User: The target is a protein adenylyltransferase from Gammaproteobacteria.

Target sequence: MASNLIEYAEPPYDLQYLKSIHAQLFGDLYDWAGKLRQIDISKGDTRFCNFSRIEIETNKLLKPLQEKKYFQGLAPQQLIPQLADLYCELNVIHPFREGNGRTQRIFFEHLIAHCGYGIDWSRIDSQQQWIQANIEGFYGNLNPLIKIFEICFIQNT

Starting minibinder: EVEVRPVRRRALLPPEEIARAPTVDVSELSPRARPGTIVYISPDGRYVDVLVDVDPSGRFVYVVRIKI

Predicted complex (target, then binder):
């Protein structure tokens, strides 16, 4: 995993930041690394944001985050549910042809580090549990994903 | 068989395409349904999702899927 090789940077944590992560992760693998998809995609019953709306919807999602100073000052009990909701909304957007999961996890590592905390995705108990939590979150039940975030969360500075 | 399902608003067709979509009568498929707007059309044209209701939060809509 390349997450340790992609350096944390200061905000803004916006669409360009997300594209930069993807470019760094996949630049040696794909010509289209860092570029938004130009086709619609789906996975099972999950539809993702229409490709022509990715930029608009991502900006609408992340602009309020900047206005909230990227959640700085929130205690974990308040922070984690908001992170889980944001995670589900960004996952619905799914901006790239491939590599969305890893890119998104790194984006959240950086966002959480900016708050003074950490997250350790290796604490996820099973792939099936992770997948199911994301499906539940897509349909509006954030509780499984919140529990996984709590398990993975690192509160020591 | 038709089920009413939540979908996150960001997964729908663009607003301008929804505005142009034909209205479909789904009233016999769900007691809460009324003439609905198509909010998604599969790429192969085999199904559509029709709006039945809107969540007050604005984060979700409720749809039924109809094979054609």
């Amino acid at each position: 995993m390349a997450s340790n090789l992609i350096e944390y940077a200061e905000p803004p944590y916006d669409l360009q930041y997300l594209k930069s992560i993807h470019a760094q992760l996949f630049g040696d693998l794909y010509d289209w690394a860092g570029k938004l998809r130009q086709i619609d995609i789906s996975k099972g019953d999950t539809r993702f944001c229409n490709f022509s709306r990715i930029e608009i919807e991502t900006n609408k999602l992340l602009k309020p985050l900047q206005e909230k100073k990227y959640f700085q000052g929130l205690a974990p009990q308040q922070l984690i549910p908001q992170l889980a909701d944001l995670y589900c909304e960004l996952n619905v957007i799914h901006p790239f042809r491939e590599g969305n999961g890893r890119t998104q996890r790194i984006f959240f590592e950086h966002l959480i580090a900016h708050c003074g905390y950490g997250i350790d995705w290796s604490r996820i108990d099973s792939q099936q549990q992770w997948i199911q939590a994301n499906i539940e979150g897509f349909y509006g039940n954030l509780n499984p994903l919140i529990k996984i975030f709590e398990i993975c969360f690192i509160q020591n500075t | 068989e038709v089920e009413v399902r939540p979908v996150r608003r960001r997964a729908l067709l663009p607003p301008e395409e929804i505005a142009r979509a034909p209205t479909v009568d789904v009233s016999e498929l769900s007691p809460r349904a009324r003439p609905g707007t198509i909010v998604y059309i599969s790429p192969d044209g085999r199904y559509v999702d029709v709006l039945v209701d809107v969540d007050p939060s604005g984060r979700f809509v409720y749809v039924v899927r109809i094979k054609i």

Expert: Every structure and every effect on binding described here comes from computation, not measurement.

User: What does phenylalanine do in place of the binder's Arg5, a first-strand residue with no steady target contact?

Expert: Predicted affinity rises, and the substitution is kept. Phe5 packs against the target's Tyr139. The binder's Val7 now meets target Phe138 and Tyr139, while its Arg8 reaches target Cys88 but loses a hydrogen bond to Phe138's backbone. A ring probably suits this aromatic patch better than a charged chain.

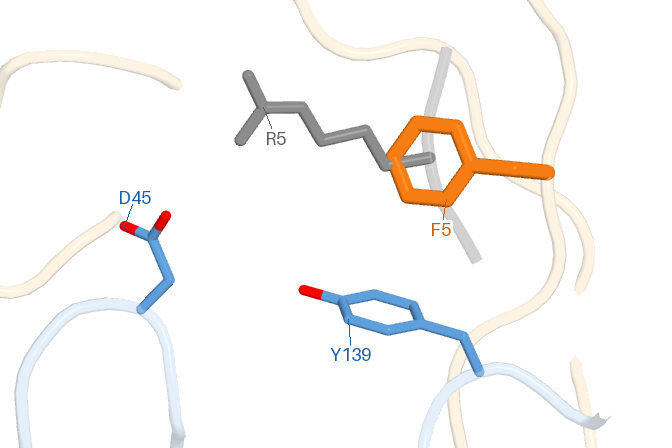
Phenylalanine in place of Arg5 near Asp45 and Tyr139, with the old side chain gray, the new one orange and target residues blue. These views use one predicted model apiece and draw its polar contacts as dashes; the description keeps to bonds found in a majority of the models.

User: The binder's Tyr40, on the second strand, lies against target Arg47. What about glutamate there?

Expert: This is a far poorer predicted binder, with no reliable placement on the target. Although glutamate could pair with arginine, the broad face of the ring seems more useful than an opposite charge.

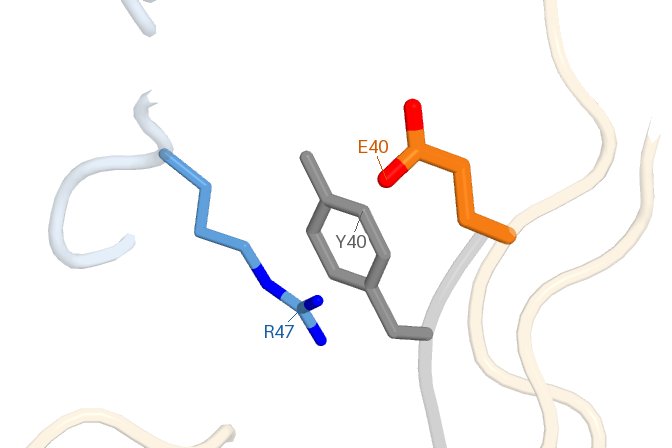
Glutamate in place of Tyr40, overlaid on the earlier pose beside target Arg47.

User: Suppose arginine returns in place of Phe5, which touches target Tyr139, and valine replaces the binder's Ile41, which has no steady contact.

Expert: The pair is predicted to diminish binding. The contacts gained with Phe5 disappear, the earlier hydrogen bond returns, and Val41 only grazes target Arg47. Losing the ring could explain the result, though valine may contribute. Phe5 and Ile41 stay.

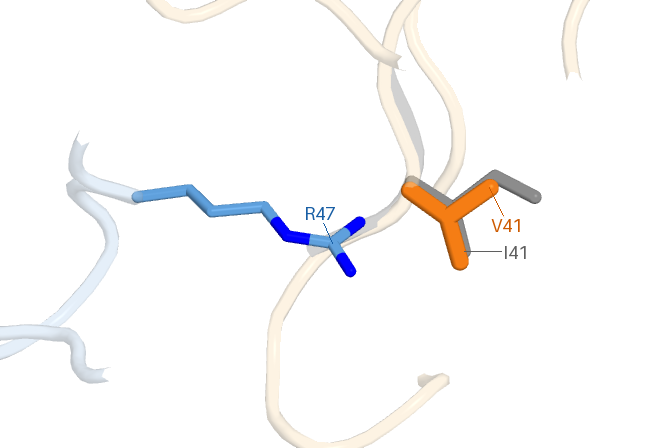
Valine in place of Ile41, with target Arg47.

User: And lysine in place of the binder's Pro6, which brushes target Tyr139 from the first strand?

Expert: Predicted affinity is about the same, so proline remains. Lysine only skims target Tyr139 and Gly140, suggesting that neither side chain adds much to the interface.

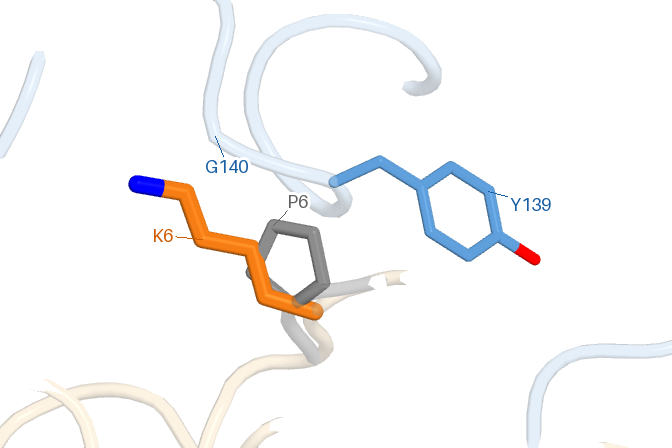
Lysine in place of Pro6, near target Tyr139 and Gly140.

User: Leu12 sits in a binder loop without a lasting target contact. How does isoleucine compare?

Expert: It makes little difference to predicted binding and is not adopted. Isoleucine finds no steady partner either, so moving the side chain's branch probably matters little here.

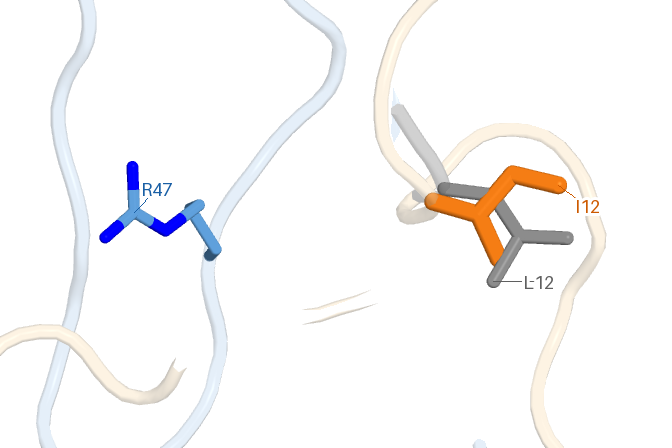
Isoleucine in place of Leu12, with target Arg47.

User: What about threonine in place of the binder's Pro14, a loop residue resting on target Asn50?

Expert: Predicted affinity falls sharply, and the binder has no dependable pose. Proline restricts the backbone, so it may hold the loop in shape just before the helix, which threonine would do less well.

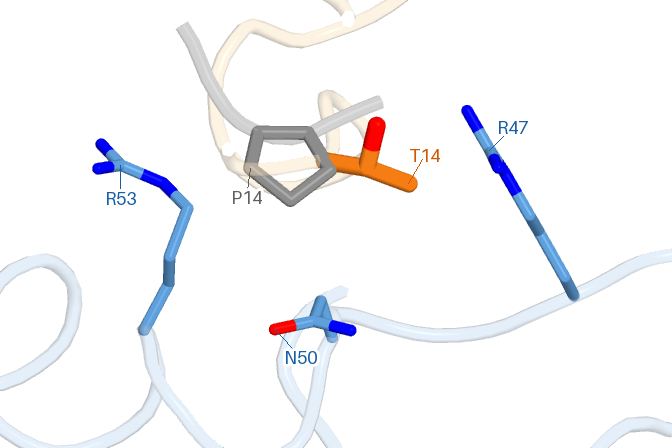
Threonine in place of Pro14, near target Arg47, Asn50 and Arg53.

User: The binder's Arg10, in that loop, forms salt bridges with target Glu57 and Glu89 and packs on Glu57, Leu61 and Ile93. What happens with alanine?

Expert: It is predicted to boost binding, and Ala10 joins the best design so far. Alanine only lightly touches target Cys49, Asn50, Glu89, Val92 and Ile93. The binder's Arg59 now packs on Glu89, while its Arg9 comes near the like charges of target Arg53 and Lys60. These contacts do not readily explain the gain. Perhaps burying the bulky arginine costs more than its salt bridges repay.

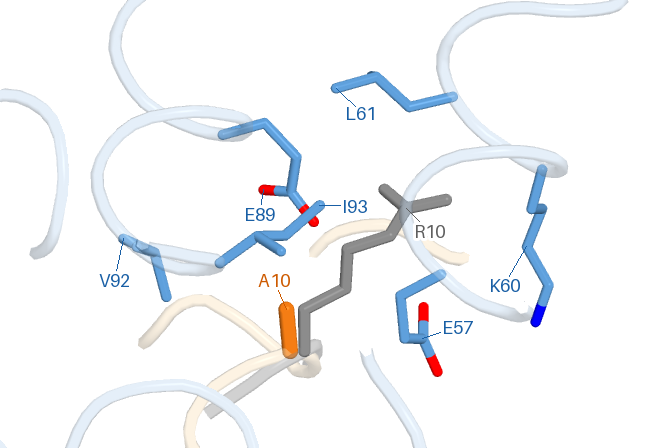
Alanine in place of Arg10, among target Glu57, Lys60, Leu61, Glu89, Val92 and Ile93.

User: How does tryptophan fare in place of the binder's Arg8? This first-strand arginine forms salt bridges with target Asp85 and Glu89, packs on Cys88, Glu89, Val92 and Phe138, and hydrogen bonds to the backbone of Gly137 and Phe138.

Expert: The result is a much poorer predicted binder, without a credible docked position. The site appears to need arginine's combination of a slender chain for packing and a positive tip for the two acids. Tryptophan is wide and uncharged.

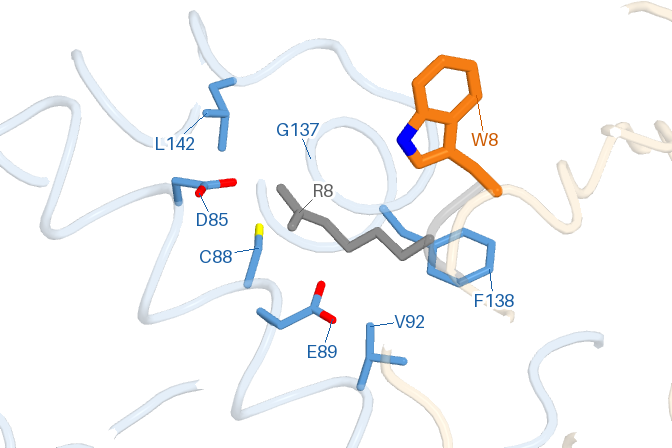
Tryptophan in place of Arg8, overlaid on the earlier pose among target Asp85, Cys88, Glu89, Val92, Gly137, Phe138 and Leu142.

User: The binder's loop residue Arg9 pairs with target Glu57 while lying near Arg53 and Lys60. What does asparagine do there?

Expert: Predicted affinity falls a long way. Asn9 holds no steady contact, the binder shifts, and its Arg8 leaves target Cys88. The salt bridge probably helps position the binder, outweighing any repulsion from the nearby positive charges.

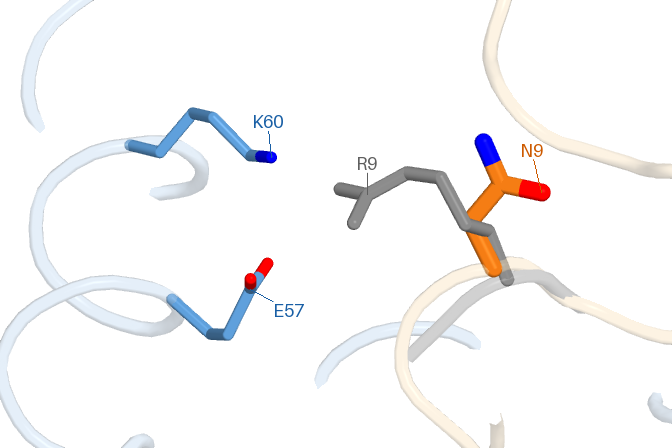
Asparagine in place of Arg9, with target Glu57 and Lys60.

User: In the best design so far, Ile41 makes a backbone hydrogen bond to target Arg47. What about alanine in its place?

Expert: That is predicted to diminish binding greatly, leaving the pose uncertain. Alanine keeps the same backbone groups, so the contact alone does not explain this. Isoleucine's bulk and preference for strands may support the binder's own fold.

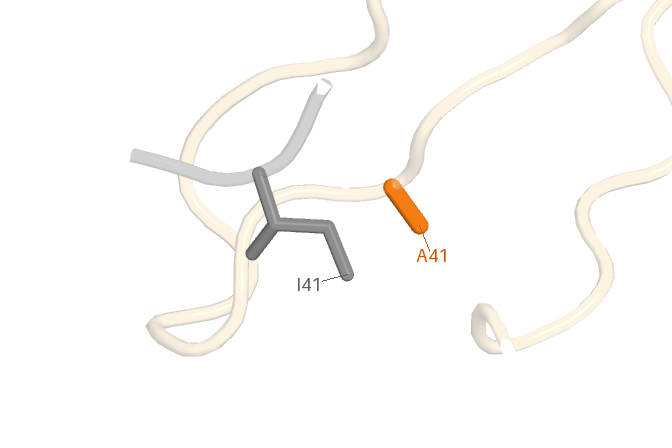
Alanine in place of Ile41, overlaid on the earlier pose, with no target residue close enough to draw.

User: Take isoleucine in place of the binder's Val7, which packs on target Phe138 and Tyr139, together with serine in place of Thr37, a loop residue with no steady contact.

Expert: This design is a far better predicted binder, and both substitutions carry forward. Ile7 touches the same two rings, and Ser37 has no regular partner. The binder's Arg8 gains packing on target Gly137, its Tyr40 reaches Phe138, and its Arg9 is no longer close to Arg53. Isoleucine's extra carbon may fit the aromatic patch more snugly, but the two effects cannot be separated.

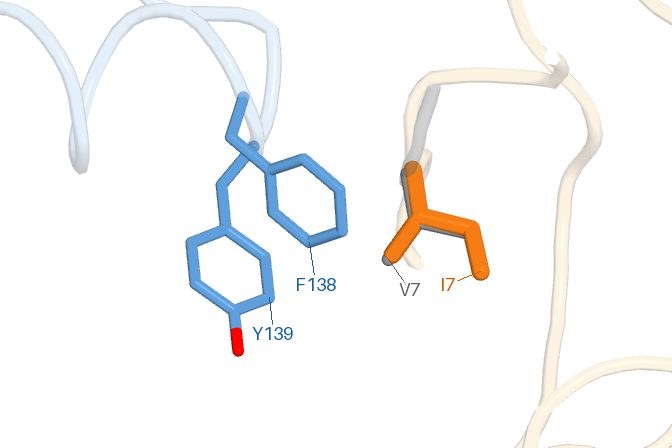
Isoleucine in place of Val7, beside target Phe138 and Tyr139.

User: In the binder's loops, Ser42 makes a backbone hydrogen bond to target Arg47, and Arg59 forms a salt bridge with Asp85 and packs on Glu89. What if they become glycine and leucine, respectively?

Expert: Predicted affinity falls steeply, and no convincing complex emerges. Glycine could loosen its loop, and leucine cannot pair with an acid. Either or both could be responsible.

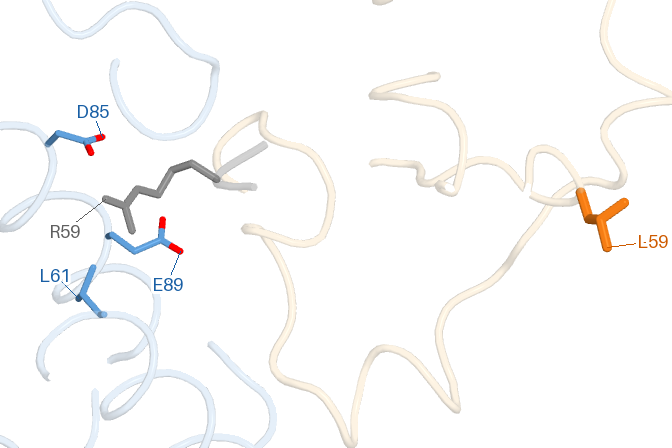
Leucine in place of Arg59, overlaid on the earlier pose near target Leu61, Asp85 and Glu89.

User: What about alanine in place of the binder's Arg9, which pairs with target Glu57 near Lys60, plus isoleucine in place of Phe60, which rests on target Gly140 from the fourth strand?

Expert: Together they make a much poorer predicted binder whose placement is unresolved. Alanine cannot keep the salt bridge, which echoes the asparagine design, but losing the flat ring may also matter.

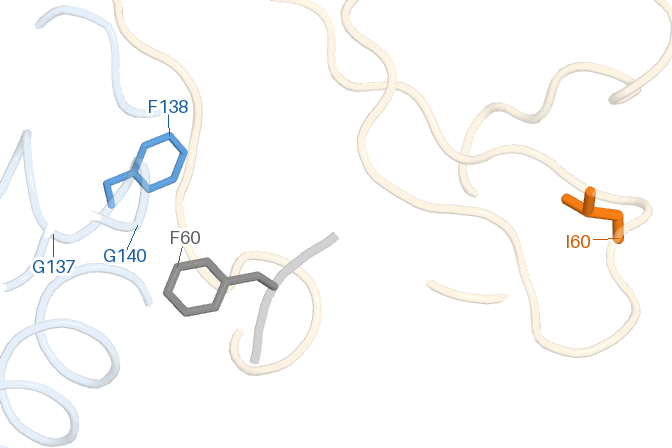
Isoleucine in place of Phe60, overlaid on the earlier pose near target Gly137, Phe138 and Gly140.

User: Pro15, in the binder's helix, packs against target Arg53. How does valine do there?

Expert: Predicted affinity falls. Val15 makes no lasting contact, the binder's Arg9 again approaches target Arg53, and its Arg8 loses packing on Gly137. Proline's compact ring may both start the helix and fit against Arg53.

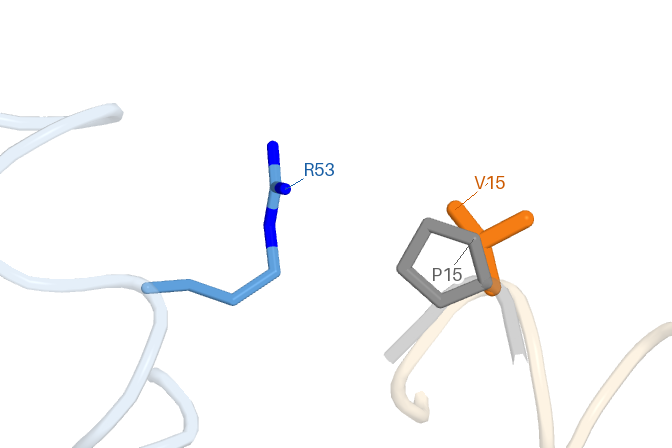
Valine in place of Pro15, with target Arg53.

User: What does tyrosine do in place of the binder's Phe60, which lies on target Gly140, with nothing else changed?

Expert: It is predicted to diminish binding severely, and the pose becomes unreliable. Tyrosine adds only a hydroxyl, so the site may lack room or a hydrogen-bonding partner for that group.

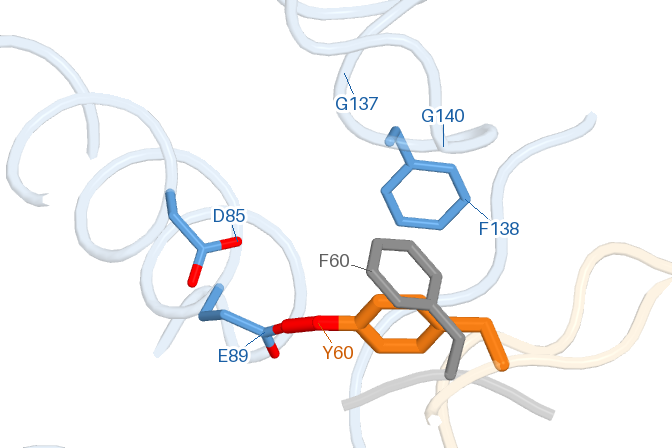
Tyrosine in place of Phe60, near target Asp85, Glu89, Gly137, Phe138 and Gly140.

User: And arginine in place of the binder's Pro15, the residue against target Arg53?

Expert: The design is a poorer predicted binder, and Arg15 has no steady contact. Like charges might contribute, but neutral valine also loses this contact, so the missing proline shape is the likelier shared cause.

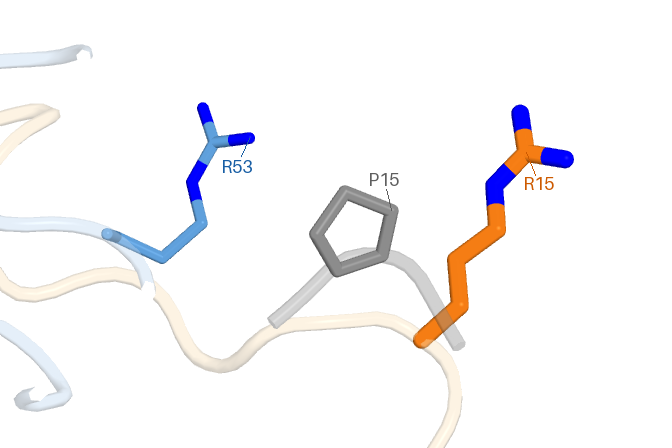
Arginine in place of Pro15, with target Arg53.

User: Which design is best overall, and what does this target want from a binder?

Expert: The best carries Phe5, Ile7, Ala10 and Ser37. It has a confidently modelled interface and is a far better predicted binder than the start.

Final sequence: EVEVFPIRRAALLPPEEIARAPTVDVSELSPRARPGSIVYISPDGRYVDVLVDVDPSGRFVYVVRIKI

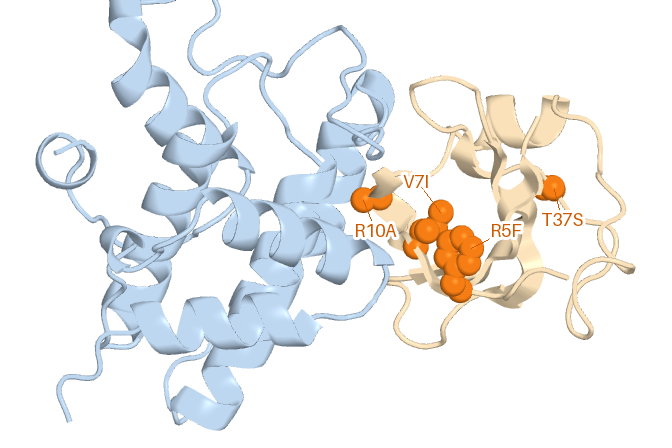
The final complex, with the target pale blue, the binder pale orange and side chains that differ from the start as orange spheres.

The predictions favor hydrophobic side chains against the target's Phe138 and Tyr139: phenylalanine at binder position 5 and probably isoleucine at 7, whose gain is shared with Ser37. They also favor phenylalanine at 60 against target Gly140 and tyrosine at 40 against target Arg47 and Phe138.

The target's acids call for well-placed arginines: binder Arg8 for Asp85 and Glu89, Arg9 for Glu57, and possibly Arg59 for Asp85, though it is never changed alone. Salt bridges are not always worth keeping, since alanine outperforms arginine at binder position 10.

Shape appears to matter too, with binder prolines at 14 and 15 meeting target Asn50 and Arg53, and isoleucine at 41 in the stretch whose backbone bonds to Arg47. Binder positions 6 and 12 tolerate the substitutions tried. The predictions argue against replacing those prolines, removing the charge at 8 or 9, putting an acid at 40, trimming 41 to alanine, or adding a hydroxyl at 60.